Mutating a nanobody against an eotaxin-like protein

The target is an eotaxin-like protein from Pleuronectoidei, possibly a single domain of it.

Target sequence: MLCTLLLAPGPVDPNILYVIEMCGGVHAEVVVDCCLSTTDKFFPLIRIESYKLQEAGQGCDISATVFITKTEKTVCIVHPTEENKKTKWVQTHIEYLEKKKKKAEKSS

Starting nanobody, numbered sequentially along the chain: EVKLVESGGGLVQPGGSLRLSCAASGSFSSYYSVGWYRQTPGKQRDLVADIYIHGEIFYGDSVKGRFTISRDNTKNTVYLQMNSLKPEDTAVYYCYGADTIYGSYWGQGTQVTVSS

A model of the two together, with the target as the first chain:
């Protein structure tokens, strides 16, 4: 039985690559989501549910902050290590989201 | 429990000014974001002004240069100075805060009406 690995772009967001692994009647689905570009435009904290960091050279071509909205959409923002006075809010958003996550874990 | 109470809304003529206040029942020092959003019927709340814990301030594009946000941590109050008001500024204005413990809070809103 041969395992087959497929890479396919998602039908909704071209920044999402789906990895589908098919091995002997067992199906595994791995989603690789890559921002292709970023913006430094302010995006309000109230609309953000969570975040992840995208690092260039680890499956994606560029580094980015990926904010996930409360409506489950992604917003591609400059990486927090880009030193720019106009983008300090990105680090502040991350700080808030990390502290909120840590508090929720303690309440369990 | 945190409560946010807005005041200062009302009726004003085009070109006029208003100052909104938002008083918090707790300390603003733990708030990562405090600010003002506005809403017209049938639409979602739009950013007016936001001030962050580290001092950064952001305005909605339609209010830049006309509105000024400030805060007084000793009074646990955030202010919105609204100058050169236009009919398009007519909305319910909500105070908003995001603290580190319980997330985000909204006030009850205050009506601002700009009409001749």
């Amino acid at each position: 039985m041969l395992c087959t690995l497929l890479l396919a772009p998602g039908p909704v967001d071209p920044n999402i690559l789906y990895v589908i692994e098919m091995c002997g009647g067992v199906h595994a689905e791995v989603v690789v989501d890559c921002c292709l570009s970023t913006t430094d435009k302010f995006f309000p904290l109230i609309r953000i549910e969570s975040y992840k960091l995208q690092e260039a050279g680890q499956g994606c071509d560029i580094s980015a902050t990926v904010f996930i909205t409360k409506t489950e959409k992604t917003v591609c923002i400059v990486h927090p290590t880009e030193e720019n006075k106009k983008t300090k809010w990105v680090q502040t958003h991350i700080e808030y989201l990390e502290k909120k996550k840590k508090k929720a874990e303690k309440s369990s | 429990e945190v409560k946010l109470v807005e005041s200062g809304g009302g009726l004003v003529q085009p070109g006029g000014s208003l100052r909104l206040s938002c008083a918090a029942s707790g300390s603003f020092s733990s708030y990562y974001s405090v600010g003002w959003y506005r809403q017209t019927p049938g639409k979602q709340r739009d950013l007016v002004a936001d001030i962050y814990i580290h001092g950064e301030i952001f305005y909605g594009d339609s209010v830049k240069g006309r509105f000024t946000i400030s805060r007084d941590n000793t009074k646990n109050t955030v202010y919105l100075q609204m100058n050169s008001l236009k009919p398009e500024d007519t909305a319910v204005y909500y105070c908003y805060g995001a603290d580190t413990i319980y997330g985000s809070y909204w006030g009850q809103g205050t009506q601002v009406t700009v009409s001749s």

Every structure and effect described here is computed rather than measured, with each outcome resting on how a predicted interface scores.

What happens if the binder's CDR2 takes D to S at position 50 and E to D at position 56? D50 only grazes target F42, while E56 rests on target K88 and hydrogen-bonds to the backbone of W89. Result: the pair is predicted to be severely damaging, and no reliable complex emerges. Both side chains get shorter, so lost reach may matter, but their effects cannot be separated. The starting design remains the incumbent, the best so far.

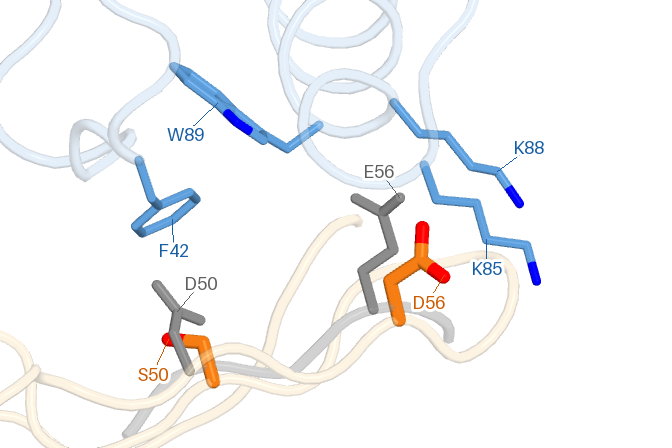
D50S and E56D near target F42, K88 and W89, with old side chains in gray, new ones in orange and target residues in blue. In every panel, a dashed line is a polar contact in that particular model; the text follows the consensus of the predictions, so the two can differ.

How does the binder fare with F to P at position 58 in CDR2 and Y to S at position 96 in CDR3? F58 lies against target F42 and W89. Binder Y96 contacts target I46 and hydrogen-bonds to its backbone. Result: the mutations are predicted to be tolerated, with no gain, and the incumbent stays. Proline still meets F42, while serine hardly reaches I46. New packing by binder H54, E56 and S104 may offset the missing rings.

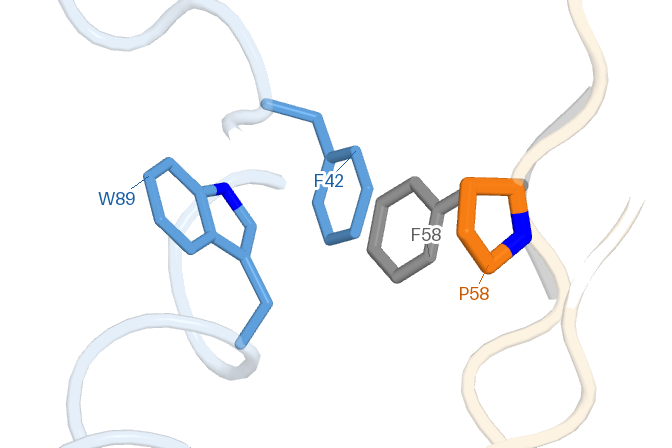
F58P beside target F42 and W89.

What about Y to N at position 32 in CDR1, with S to N at position 104 in CDR3? Y32 lies along target T92, E95, Y96 and K99, hydrogen-bonding to E95 and K99. S104 just brushes target K70 and Y96. Result: this variant scores far below the incumbent and has no dependable pose. Losing tyrosine's broad contact with the helix is the likelier cause, though neither mutation is tested alone.

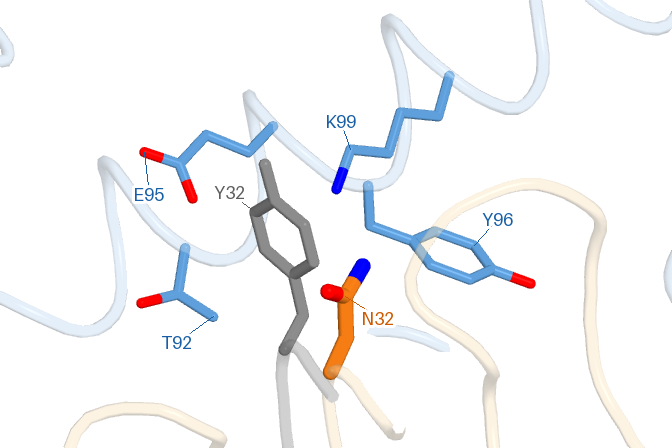
Y32N with target T92, E95, Y96 and K99.

Suppose the only mutation is S to D at position 104, where the binder's serine skims target K70 and Y96? Result: it is predicted to be advantageous and joins the incumbent. D104 forms a salt bridge with K70. Pairing a negative charge with this loop lysine apparently outweighs the loss of binder Y96's hydrogen bond to the target I46 backbone.

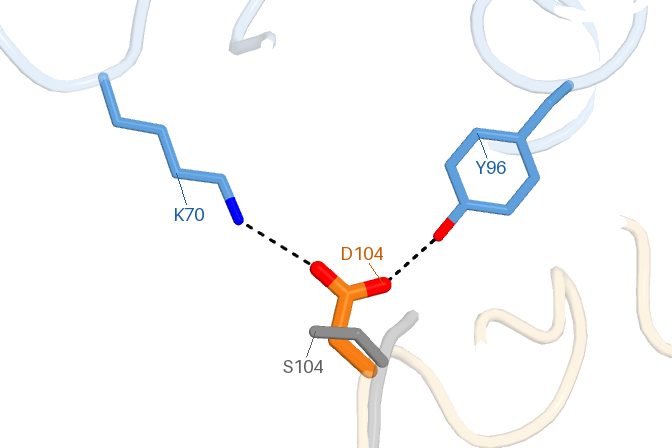
S104D with target K70 and Y96.

What does E to D at position 56 do by itself? In the incumbent, binder E56 leans on target K88 and hydrogen-bonds to T92 and the W89 backbone. Result: the variant scores below the incumbent and is dropped. D56 scarcely reaches K88 and makes neither bond. Binder Y52 and H54 also lose contacts, although binder D46 gains a salt bridge with target R47. Aspartate keeps the charge but is one carbon shorter, which suggests that reach matters here.

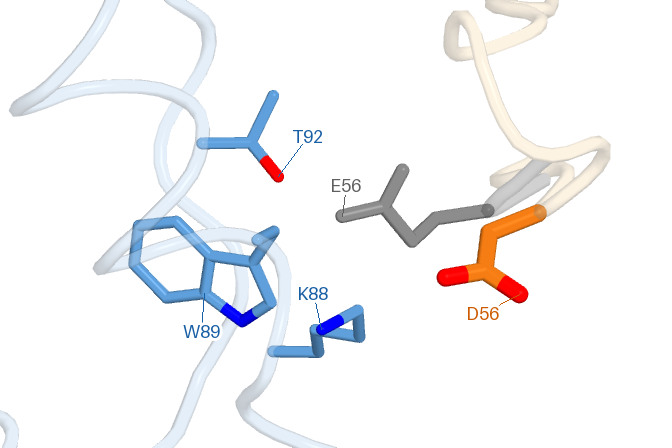
E56D with target K88, W89 and T92.

Now consider Y to F at position 31, a CDR1 residue with no lasting target contact. What follows? Result: the score is essentially unchanged, and the incumbent is kept. F31 also stays clear of the target, so the hydroxyl seems to matter little. Binder E56's bond to the target W89 backbone disappears without evident cost.

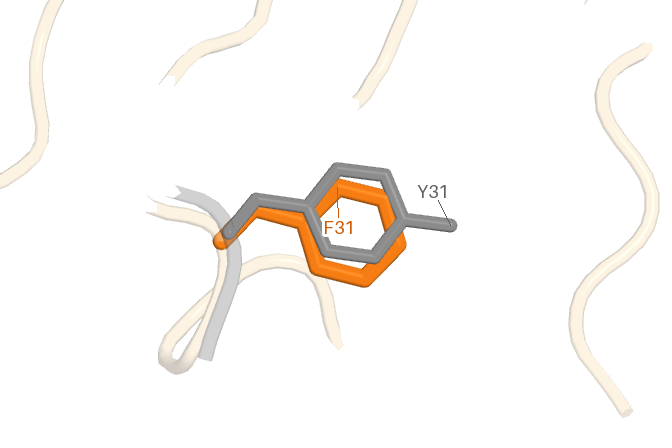
Y31F, with no target residue near enough to draw.

What comes of Y to H at position 52? This CDR2 tyrosine touches target F42, W89, T92 and H93, and hydrogen-bonds to H93 and the L45 backbone. Result: the mutation is predicted to be highly damaging, leaving no credible pose, and is discarded. Histidine is smaller and more polar, and probably suits this largely hydrophobic patch poorly.

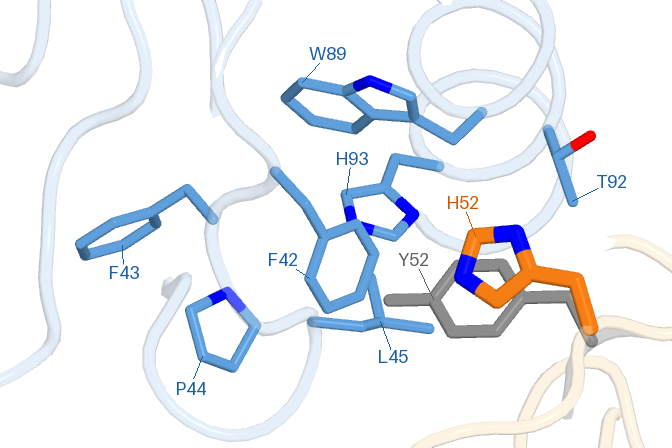
Y52H amid target F42, L45, W89, T92 and H93.

How about E to Y at position 56, replacing the binder glutamate that contacts target K88, W89 and T92? Result: it scores far below the incumbent, which stands. Y56 still lies on K88 but makes neither hydrogen bond, and binder Y32 loses its hold on target K99 and its packing on E95. Taken with the aspartate result, this suggests the site prefers a long, flexible acid to a short acid or a bulky ring.

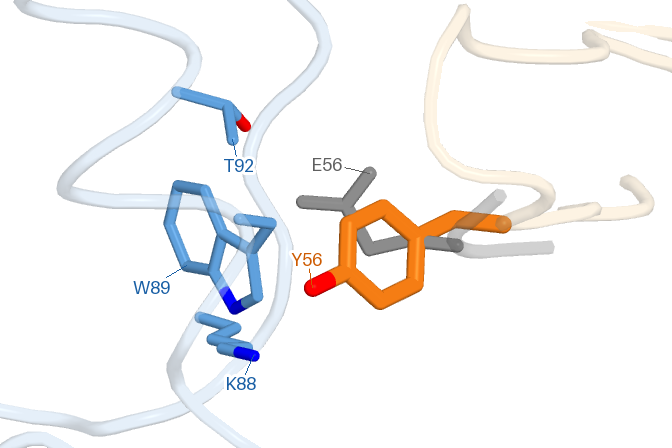
E56Y with target K88, W89 and T92.

What if the binder takes D to E at position 50 and Y to E at position 96? D50 lightly touches target F42, and binder Y96 sits against target I46. Result: heavy damage is predicted, and the pair is rejected. E50 grazes target P44 and I46, and E96 still meets I46, while binder Y32 again pulls away from target E95 and K99. Carboxylates crowding a nonpolar surface could be responsible, but neither mutation can be singled out.

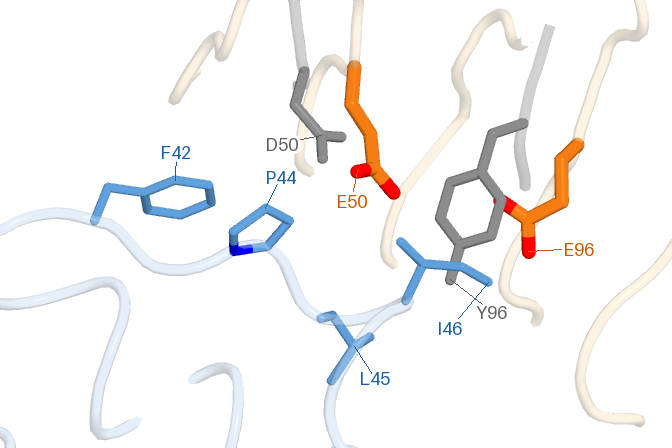
D50E and Y96E near target F42, P44, L45 and I46.

What is the effect of D to M at position 104, where the binder's aspartate pairs with target K70? Result: methionine is predicted to be tolerated, scoring about level with the incumbent, so D104 stays. The salt bridge gives way to packing against target L45, I46 and Y96, and contacts at binder Y52 and E56 rearrange. This position seems able to use either the lysine's charge or the hydrophobic surface beside it.

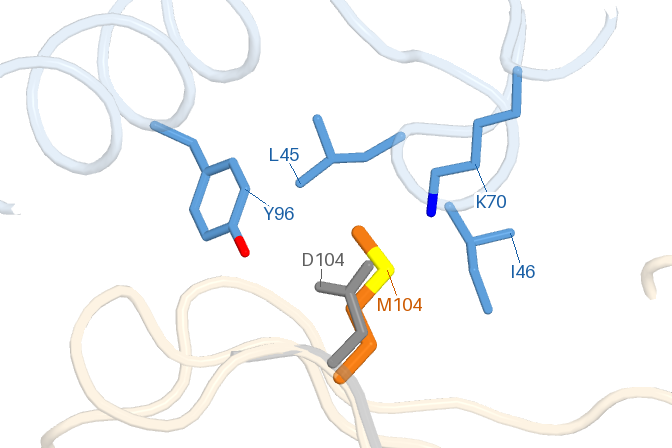
D104M with target L45, I46, K70 and Y96.

Where does E to D at position 56 lead when joined by F to Y at position 58? Binder E56 contacts target K88, W89 and T92, and F58 lies on F42 and W89. Result: the combination falls far below the incumbent and is set aside. D56 has no stable contact, Y58 keeps only F42, and binder Y32 lets go of target K99. A new salt bridge from binder D104 to target K100 does not make up for this. Since E56D alone costs less, the added hydroxyl probably does further harm.

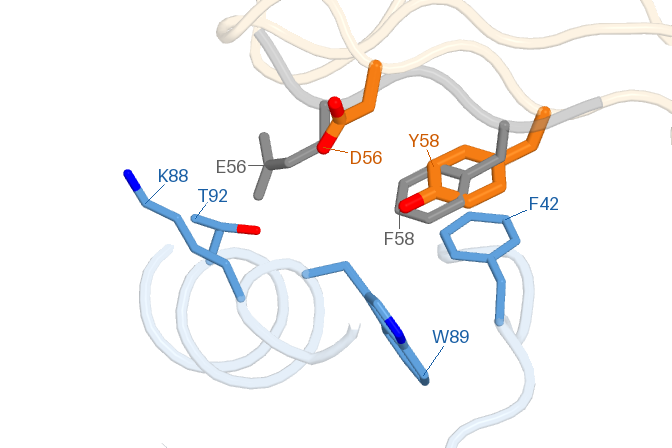
E56D and F58Y with target F42, K88, W89 and T92.

What do A to V at position 98 and Y to F at position 102, both in CDR3, bring? A98 touches target Y96, and Y102 has no regular target contact. Result: together they score above the incumbent, and both are carried forward. V98 reaches target L45 and I46 as well as Y96, while F102 stays off the target. Binder S33 and D50 gain packing on target L45 and F42 respectively, and Y32 gains a bond to E95, though E56 and T100 each lose a contact. Valine filling a hydrophobic space is a plausible explanation, but the credit belongs to the pair.

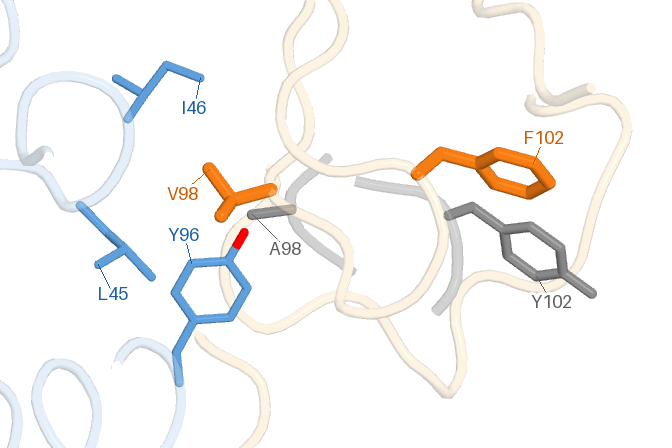
A98V and Y102F with target L45, I46 and Y96.

Consider S to L at position 29, in CDR1, where serine makes no persistent contact with the target. How does it score? Result: far below the incumbent, with no trustworthy pose, so serine stays. The contacts do not explain this. Leucine might disturb the loop that carries binder Y32.

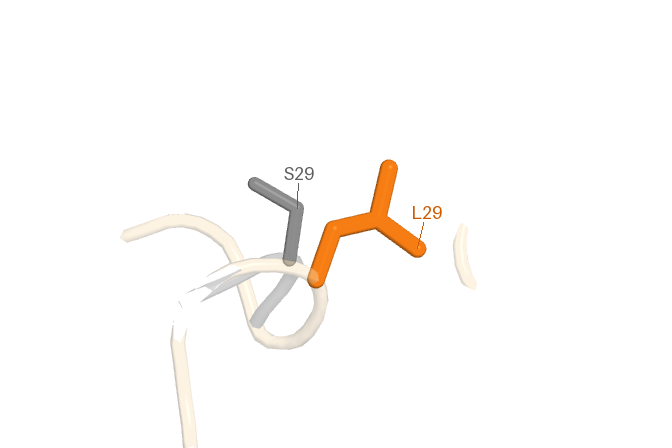
S29L, with the variant overlaid on the earlier design's pose and no target residue close enough to draw.

And I to V at position 53, a CDR2 residue that only skims target T92? Result: the mutation is predicted to be strongly damaging and is not kept. V53 skims T92 just as isoleucine does, so the contacts offer no explanation. The missing carbon may help support the loop from within.

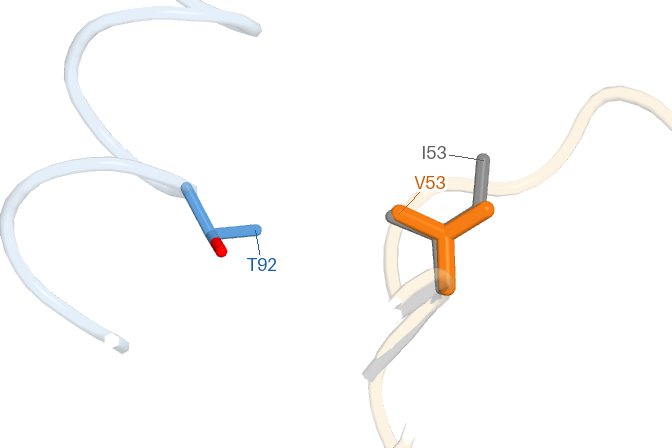
I53V beside target T92.

What happens with H to N at position 54 and F to Y at position 58? Binder H54 rests on target T92 and hydrogen-bonds to E95, while F58 covers target F42 and W89. Result: the variant scores far below the incumbent, with no convincing pose, and is dropped. Asparagine may be too short to replace histidine's contacts. However, F58Y is also present in an earlier large loss, so either mutation could be the cause.

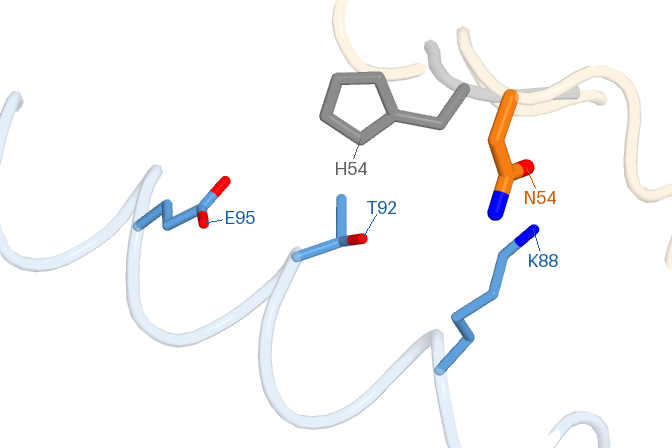
H54N with target K88, T92 and E95.

How does I to S at position 101 fare, given that this CDR3 residue hydrogen-bonds through its backbone to target K103? Result: it is predicted to be damaging, and isoleucine is retained. The backbone bond survives, and binder F102 now meets target Y96, K99 and K100. But binder Y32 loses its bond to E95 and its packing on K99, and S33 leaves L45. Isoleucine may hold CDR3 in a shape that lets CDR1 sit well.

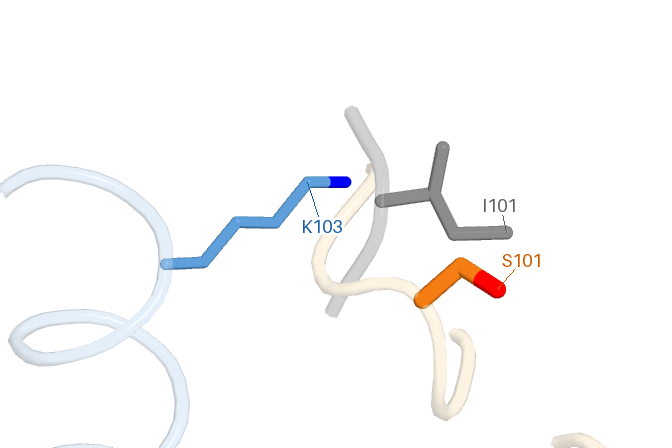
I101S beside target K103.

What of I to T at position 57, a CDR2 residue with no sustained target contact? Result: the mutation is predicted to be tolerated, with about the same score, and the incumbent is unchanged. T57 makes no contact either. Threonine's similar branching probably preserves the local structure.

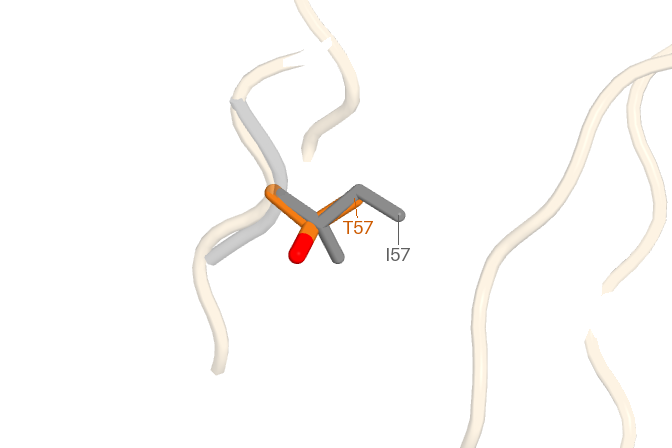
I57T, with no target residue within drawing range.

What follows from G to V at position 103, where the CDR3 glycine just brushes target Y96? Result: the score drops far below the incumbent's, and glycine stays. The binder shifts on the target, and V103 has no stable contact. Binder Y32 trades target E95 and K99 for L45, while F102 moves onto target Y96 and K99. Glycine probably allows a backbone shape or a close approach that valine cannot.

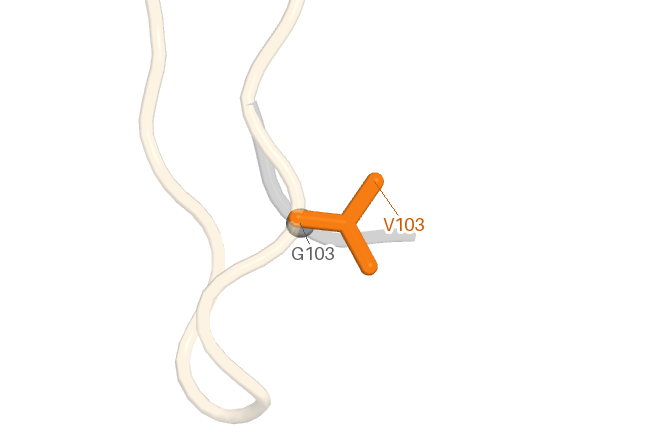
G103V, with the old binder overlaid on the new pose and no target residue close enough to draw.

What does Y to L at position 52 do? The binder's tyrosine still contacts target F42, W89, T92 and H93, with hydrogen bonds to H93 and the L45 backbone. Result: leucine is predicted to be advantageous and enters the incumbent. L52 sits against W89, T92 and H93, giving up F42 and both hydrogen bonds. Set beside histidine's large loss in an earlier incumbent, this suggests that nonpolar fit matters more here than a ring or hydrogen bonding.

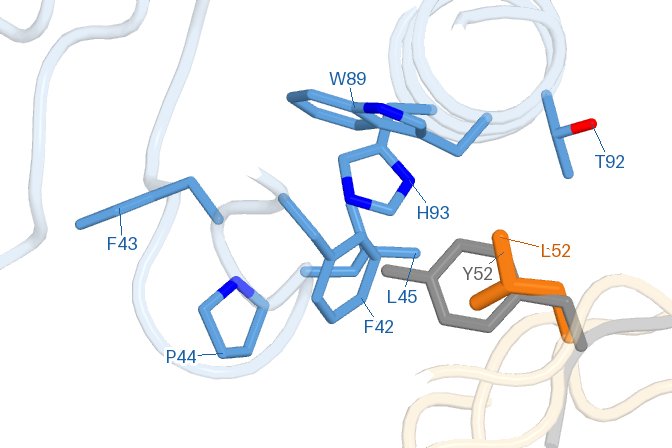
Y52L amid target F42, L45, W89, T92 and H93.

The best design overall carries Y52L, A98V, Y102F and S104D. It scores far above the start, and its interface is predicted with confidence.

Final sequence: EVKLVESGGGLVQPGGSLRLSCAASGSFSSYYSVGWYRQTPGKQRDLVADILIHGEIFYGDSVKGRFTISRDNTKNTVYLQMNSLKPEDTAVYYCYGVDTIFGDYWGQGTQVTVSS

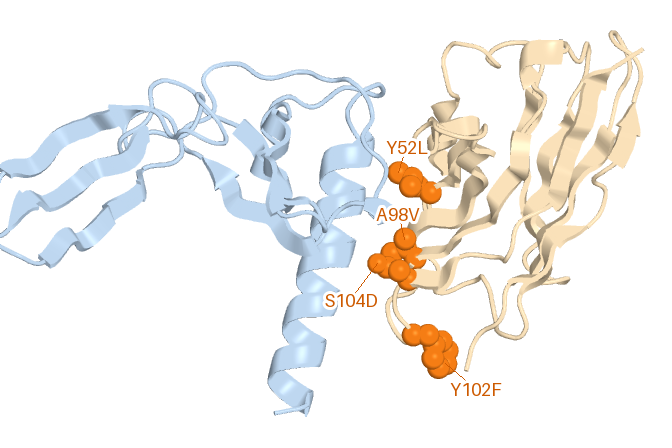
The whole final complex, with the target in pale blue, the binder in pale orange and side chains that differ from the start as orange spheres.

So what does this target want from a binder? The predictions favor hydrophobic cover for two neighbouring surfaces. Target L45 and I46, with Y96 beside them, meet binder V98, while binder Y37, Y96 and W106 add packing on I46 and S33 touches L45. Target F42, W89, T92 and H93 are shared among binder L47, L52 and F58, with leucine the best residue tried at position 52.

Around these surfaces, the predictions favor polar groups with the right reach. Binder Y32 lies along the helix and bonds to target E95 and K99, contacts that weaken in several lower-scoring variants. Binder H54 also bonds to E95, and the long acid E56 spans target K88 and T92. Position 104 does about equally well with aspartate for target K70 or methionine for the adjacent hydrophobic patch.

The predictions argue against histidine at binder position 52, aspartate or tyrosine at 56 and, less certainly, tyrosine at 58 or the glutamate pair at 50 and 96. They also favor keeping S29, I53, I101 and G103, whose side chains offer little direct contact but may shape the loops that present the interface.